The target was the biotin carboxyl carrier protein subunit of a bacterial acetyl-CoA carboxylase.

Target sequence: MRKEKEPGYLNIDSTLYKTRLSPKYENRKPYEPVNPNLVRSYIPGTIIEVLVQAGQKVNPGDDLLVLDAMKMKNLIKCRIKGKIKKVNVSPGDKVSKGEILIETDPEL

Starting nanobody, numbered sequentially along the chain: QVQLVESGGGSVQPGGSLRLSCVVSGYTFSLKSVGWFRQVPGKGLEWVSGILRRIDFTYYADSVKGRFTISQDNAKNTVYLQMNSLKPEDTAMYYCAASKGGIRSIYNIDYWGKGTQVTVSS

Co-folded model of the target and the binder:
Amino acid sequence: MRKEKEPGYLNIDSTLYKTRLSPKYENRKPYEPVNPNLVRSYIPGTIIEVLVQAGQKVNPGDDLLVLDAMKMKNLIKCRIKGKIKKVNVSPGDKVSKGEILIETDPEL
Amino acid sequence: QVQLVESGGGSVQPGGSLRLSCVVSGYTFSLKSVGWFRQVPGKGLEWVSGILRRIDFTYYADSVKGRFTISQDNAKNTVYLQMNSLKPEDTAMYYCAASKGGIRSIYNIDYWGKGTQVTVSS
Repeated sequence: MRKEKEPGYLNIDSTLYKTRLSPKYENRKPYEPVNPNLVRSYIPGTIIEVLVQAGQKVNPGDDLLVLDAMKMKNLIKCRIKGKIKKVNVSPGDKVSKGEILIETDPEL
Repeated sequence: QVQLVESGGGSVQPGGSLRLSCVVSGYTFSLKSVGWFRQVPGKGLEWVSGILRRIDFTYYADSVKGRFTISQDNAKNTVYLQMNSLKPEDTAMYYCAASKGGIRSIYNIDYWGKGTQVTVSS
């Protein structure tokens, strides 16, 4: 059931083989979502306001932060009920696509 | 100590307009947002609109989009809610609210005004 992967293979060449177990390949940490309660940026941008703090209770629809991307201000809202576990960003921070902005602890 | 004082409520016929004002005074540098909630008779508090003060970002509940406009005048420390095309369903006590964070959830509100009544009826 080994996926052809996302890492590799694909593409690379035919030779592959089998040294797909090289240290570099094995040491590469996948960026797959390990915790679905992570709030990630969909696009690169700059954090311009943070509206929550660690420990705060949240519900779906609550405002989390504002990201300035492509000259548009994007209000990022919470999708879960629970608490904010950690806020990984501050106003002024530049973030990449997929970067973890906020970690949550779901209640249900 | 932060104080919020609303004004501008009153009675108006359907289709009419009112402008609410909320004067924000006291030690306000930590406040990030100001907004409006309303309590319709027989219902709980409902979020209406909010503004993020530093970046002048405004947003609205779906039920009022296109009819209500929130704005601020920093020189007067005042937030306004212009309410156009008023309907009987907009009849409520309107409260100004302020927060050190987001304004959409009542659980995040740090300061409340006393409220101003808006009545829409013929």

All structures and binding outcomes described here were predicted by computation, and none was measured experimentally.

## Variant 1: I55→K

In the binder's CDR2, I55 rested against target I48, V66 and K73. With lysine in its place, the design ranked far worse than the start. No reliable binding pose emerged, probably because a positive charge suited neither the hydrophobic patch nor the target's nearby K73.

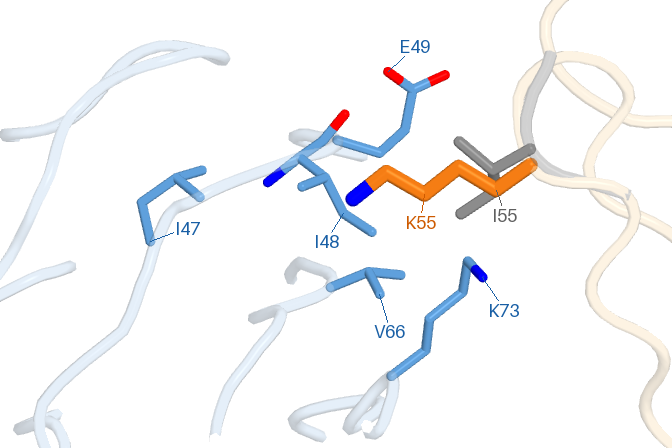
I55→K overlaid on the earlier design's pose, with the old side chain in gray, the new one in orange and target I47, I48, E49, V66 and K73 in blue. These views use one predicted model apiece and draw its polar contacts as dashes; only those that persist from model to model count as bonds in the text.

## Variant 2: I55→W

The same isoleucine, beside target I48 and V66, was replaced by tryptophan. Predicted binding was greatly reduced, and the complex could not be modelled with confidence. Hydrophobicity alone seemed insufficient, as the indole may have been too large for the site.

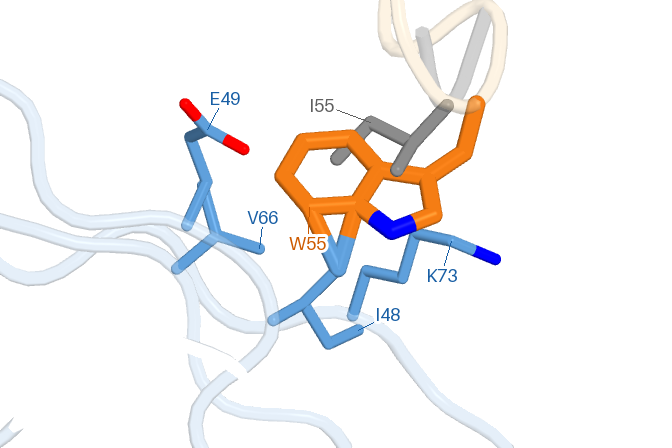
I55→W beside target I48, E49, V66 and K73.

## Variant 3: G102→Y

Tyrosine replaced G102 of CDR3, which shared a backbone-to-backbone hydrogen bond with target L51. The variant ranked far worse. Its placement on the target was uncertain, and a plausible explanation was that the ring obstructed the close approach of the two backbones.

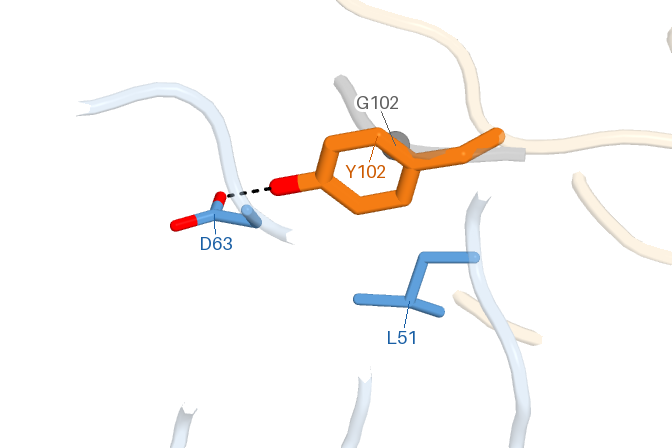
G102→Y with target L51 and D63.

## Variant 4: L52→F

L52 in CDR2, which lay against target L51, became phenylalanine. This substitution sharply reduced predicted binding. No dependable pose was found, perhaps because a rigid aromatic ring could not fit where the smaller leucine had.

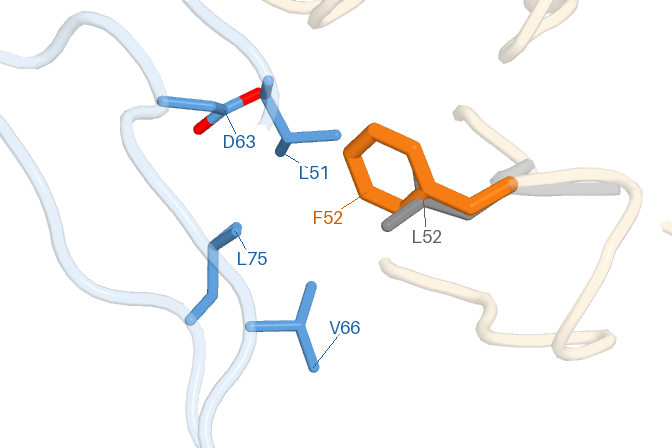
L52→F among target L51, D63, V66 and L75.

## Variant 5: I55→E

Glutamate was placed where binder I55 met target I48, V66 and K73. The design ranked far worse and had no convincing pose. Although glutamate could in principle pair with that lysine, the cost of bringing a charge onto the nonpolar patch likely outweighed any attraction.

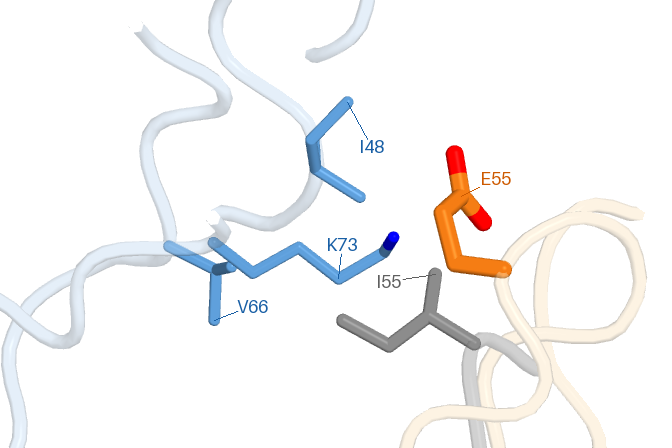
I55→E near target I48, V66 and K73.

## Variant 6: I55→Y

Tyrosine took the place of binder I55 at the patch around target I48 and V66. A large reduction in predicted binding followed, and the binder's orientation was unresolved. Together with tryptophan, this suggested that the site accommodated aromatic bulk poorly.

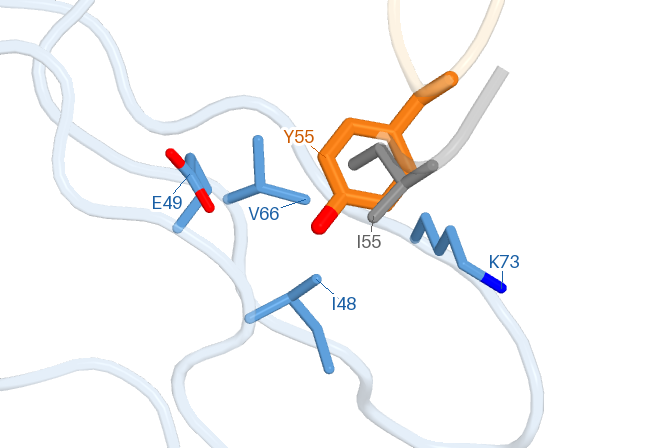
I55→Y alongside target I48, E49, V66 and K73.

## Variant 7: I55→P

Binder I55, in contact with target I48, V66 and K73, was changed to proline. This variant ranked far worse, leaving the starting design as the current lead. The model gave no trustworthy pose. Proline restricts the backbone and has a shorter reach than isoleucine, so it may have both distorted CDR2 and left the patch uncovered.

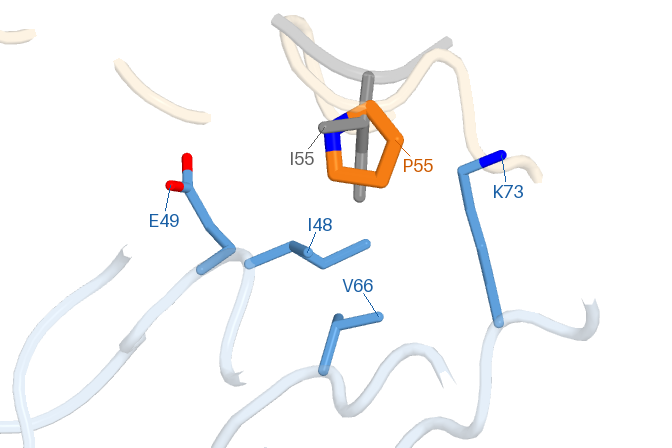
I55→P superimposed on the earlier design's pose, with target I48, E49, V66 and K73.

## Variant 8: L52→I

Binder L52, the neighbour of target L51, was exchanged for its isomer isoleucine. Predicted binding improved, and the variant became the current lead. I52 kept the contact with target L51, while K32 in CDR1 gained packing against target E49. Moving the branch point without adding volume probably allowed a closer fit to this target strand.

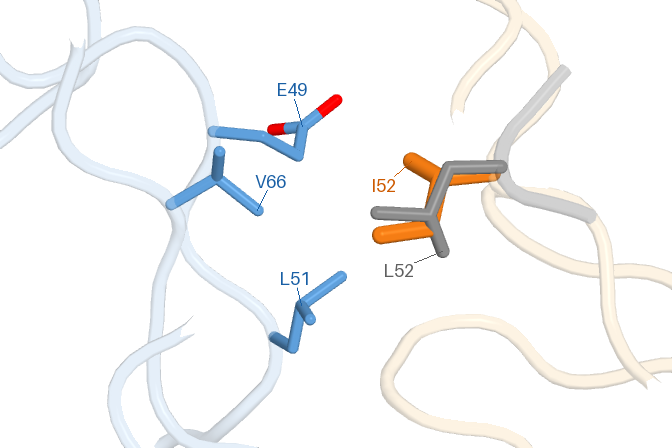
L52→I with target E49, L51 and V66.

## Variant 9: I103→L

Leucine replaced I103 of CDR3, which only grazed target D63. The result ranked worse than the current lead. L103 made the same marginal contact, but hydrogen bonds were lost from binder R104 to the backbone of target G61 and from binder N108 to target Q56. The isoleucine may therefore have helped to shape the loop and position its neighbours.

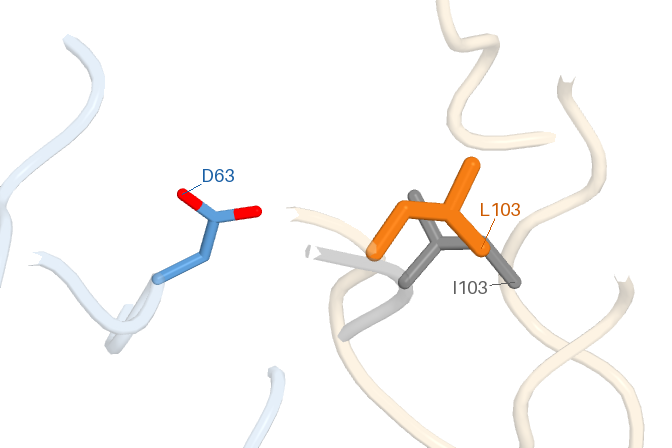
I103→L next to target D63.

## Variant 10: Y59→F

Y59 in CDR2 hydrogen-bonded to target D63 and lay against both D63 and L75. Removing its hydroxyl left predicted binding essentially unchanged, and the substitution was not kept. F59 retained the packing with target L75 but lost the D63 contacts, and binder R104 lost its hydrogen bond to the backbone of target G61. The hydroxyl thus appeared to offer little net benefit, as is common when water can supply an equivalent bond.

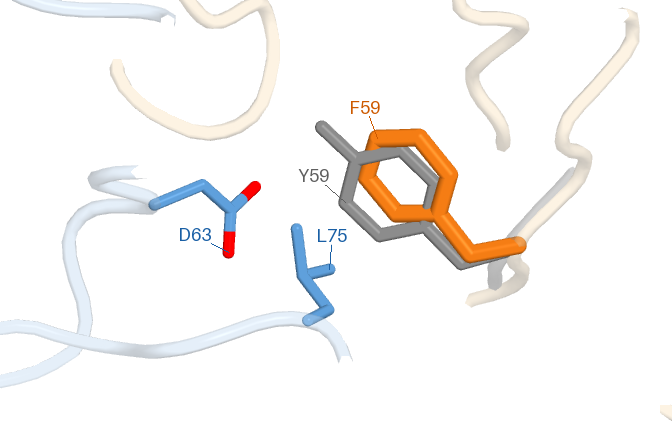
Y59→F beside target D63 and L75.

## Variant 11: N108→L

N108 in CDR3, a hydrogen-bond partner of target Q56, was changed to leucine. The design ranked better and took over as the current lead, with I52 retained. L108 gave up the hydrogen bond and merely brushed target Q56 and D62. However, binder Y107 now settled against target N59 and hydrogen-bonded to its side chain and backbone. The benefit was probably indirect, arising from a loop adjustment that engaged the tyrosine.

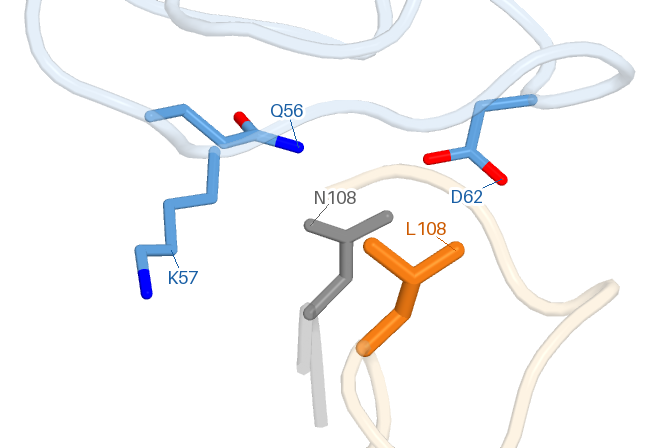
N108→L near target Q56, K57 and D62.

## Variant 12: S105→R

Arginine was substituted for S105 of CDR3, which had only a glancing contact with target D62. Predicted binding was improved, so R105 joined I52 and L108 in the current lead. The arginine formed a salt bridge with target D62 and a hydrogen bond to the backbone of target P60. Its reach and charge apparently more than compensated for binder Y107 losing its packing on target N59 and its bond to that residue's backbone.

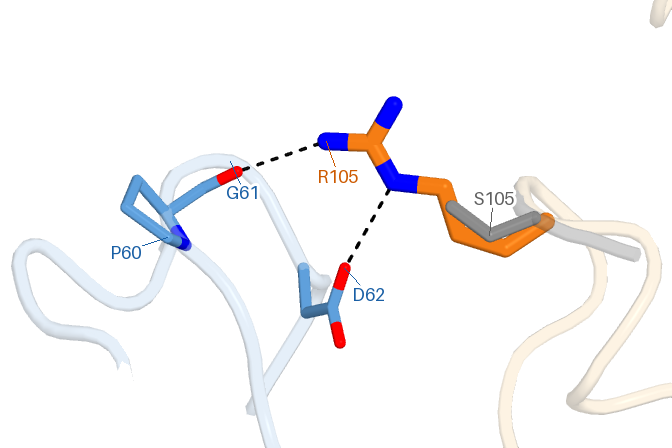
S105→R with target P60, G61 and D62.

## Variant 13: F57→S

The ring of F57 in CDR2 leaned on target K73 and L75. With serine there, the variant ranked far worse than the current lead and could not be placed reliably. A small polar group presumably could not replace the broad nonpolar surface that had covered the leucine and the lysine's aliphatic stem.

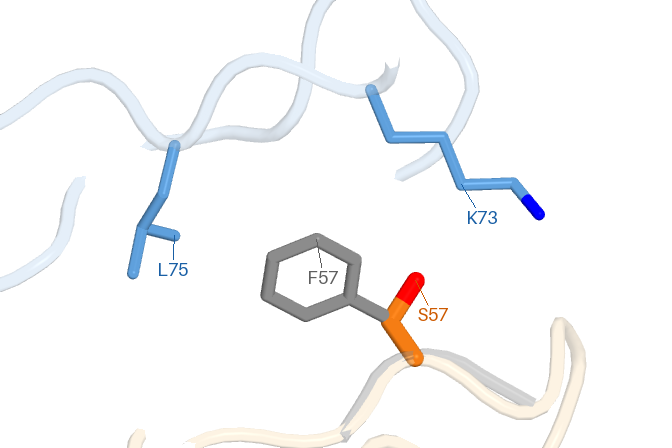
F57→S laid over the earlier design's pose, with target K73 and L75.

## Variant 14: G102→I

Binder G102, by now in only faint contact with target L51, became isoleucine. Predicted binding was greatly reduced. I102 pressed against target L51, D63 and L75, but binder Y59 lost its hold on D63 and L75, and binder I52 lost a contact it had acquired with target E49. The added side chain seemed to win its contacts by displacing more useful ones.

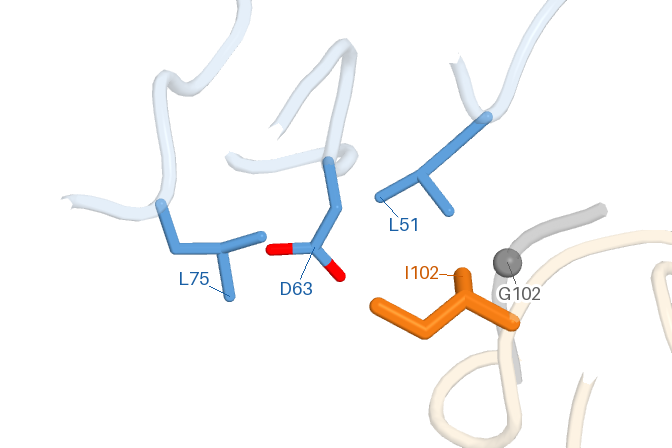
G102→I among target L51, D63 and L75.

## Variant 15: Y59→K

Lysine replaced binder Y59, which hydrogen-bonded to target D63 and covered target L75. The variant ranked far worse. K59 scarcely reached L75 and formed no salt bridge with D63. Since phenylalanine had been tolerated in an earlier lead, packing by the ring was probably this position's main contribution.

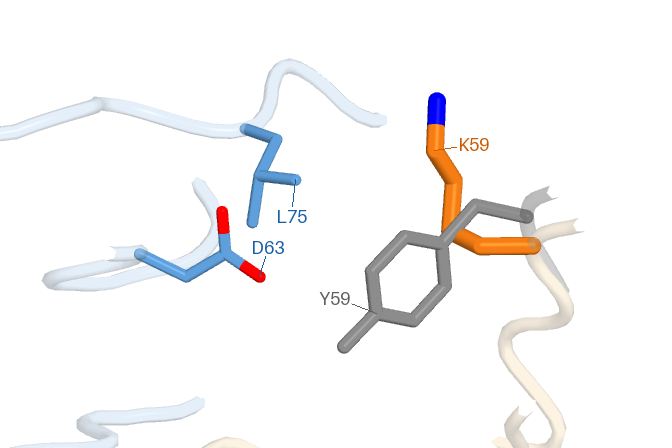
Y59→K near target D63 and L75.

## Variant 16: R104→G

R104 in CDR3 formed a salt bridge with target D63 but also lay near the like charge of target K77. Replacing it with glycine reduced predicted binding. G104 kept only a slight contact with D63. Elsewhere, binder K32 shifted its packing from target E49 to L51, while binder I55 gained contact with target E49 and a backbone hydrogen bond to target K73. The salt bridge was likely worth more than the repulsion cost, although added loop flexibility could also have contributed.

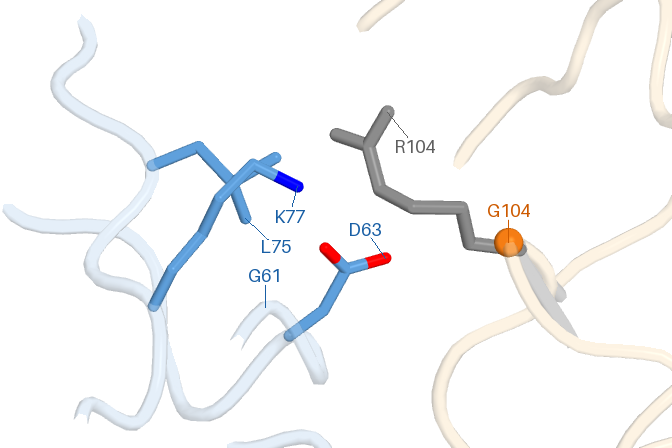
R104→G with target G61, D63, L75 and K77.

## Variant 17: R105→Y

Binder R105, which paired with target D62 and hydrogen-bonded to the backbone of target P60, was changed to tyrosine. The design ranked worse, and arginine was kept. Y105 lay against target G61 and D62, and binder I55 gained contact with target E49, but both of the arginine's polar interactions were gone. This acidic loop appeared to favor a complementary charge over aromatic packing.

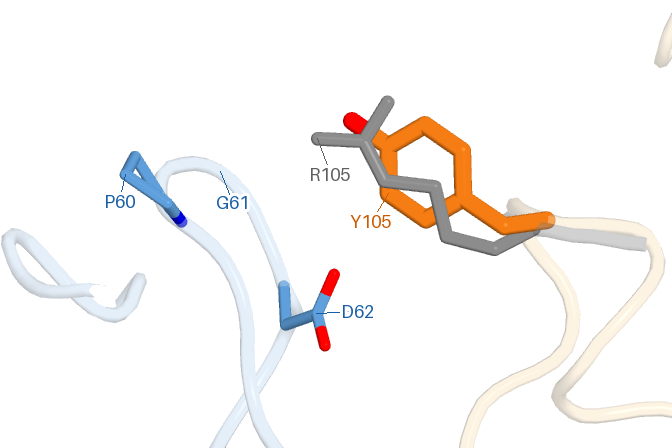
R105→Y beside target P60, G61 and D62.

## The final design and the target's preferences

The best design was variant 12, which carried L52→I/S105→R/N108→L. It ranked far better than the start, and its interface was predicted with confidence.

Final sequence: QVQLVESGGGSVQPGGSLRLSCVVSGYTFSLKSVGWFRQVPGKGLEWVSGIIRRIDFTYYADSVKGRFTISQDNAKNTVYLQMNSLKPEDTAMYYCAASKGGIRRIYLIDYWGKGTQVTVSS

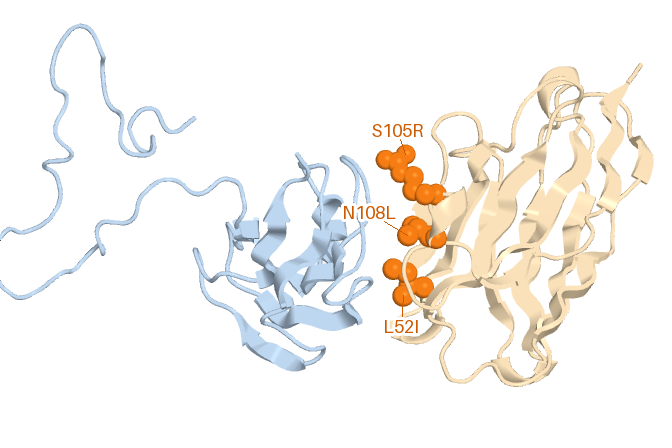
The final complex, with the target in pale blue, the binder in pale orange and side chains that differ from the start as orange spheres.

The predictions favored a closely fitted nonpolar centre in CDR2. Isoleucine was the best residue tried at binder position 52, against target E49 and L51, and at position 55, against target I48 and V66. Aromatic rings at binder positions 57 and 59 covered target L75, with either tyrosine or phenylalanine serving at 59.

Around this centre, the favored design met the target's acidic residues with positive side chains: binder K32 and R54 with target E49, binder R104 with target D63, and binder R105 with target D62. Binder Y107 added hydrogen bonds to target N59 and D62, apparently helped by the adjacent L108. K32, R54 and Y107 were never substituted, so their importance was inferred from modelled contacts alone.

In the binder, the predictions argued against aromatic bulk at 52 or 55, charge or proline at 55, large side chains in place of G102, leucine at 103, and loss of the rings at 57 and 59 or the arginines at 104 and 105.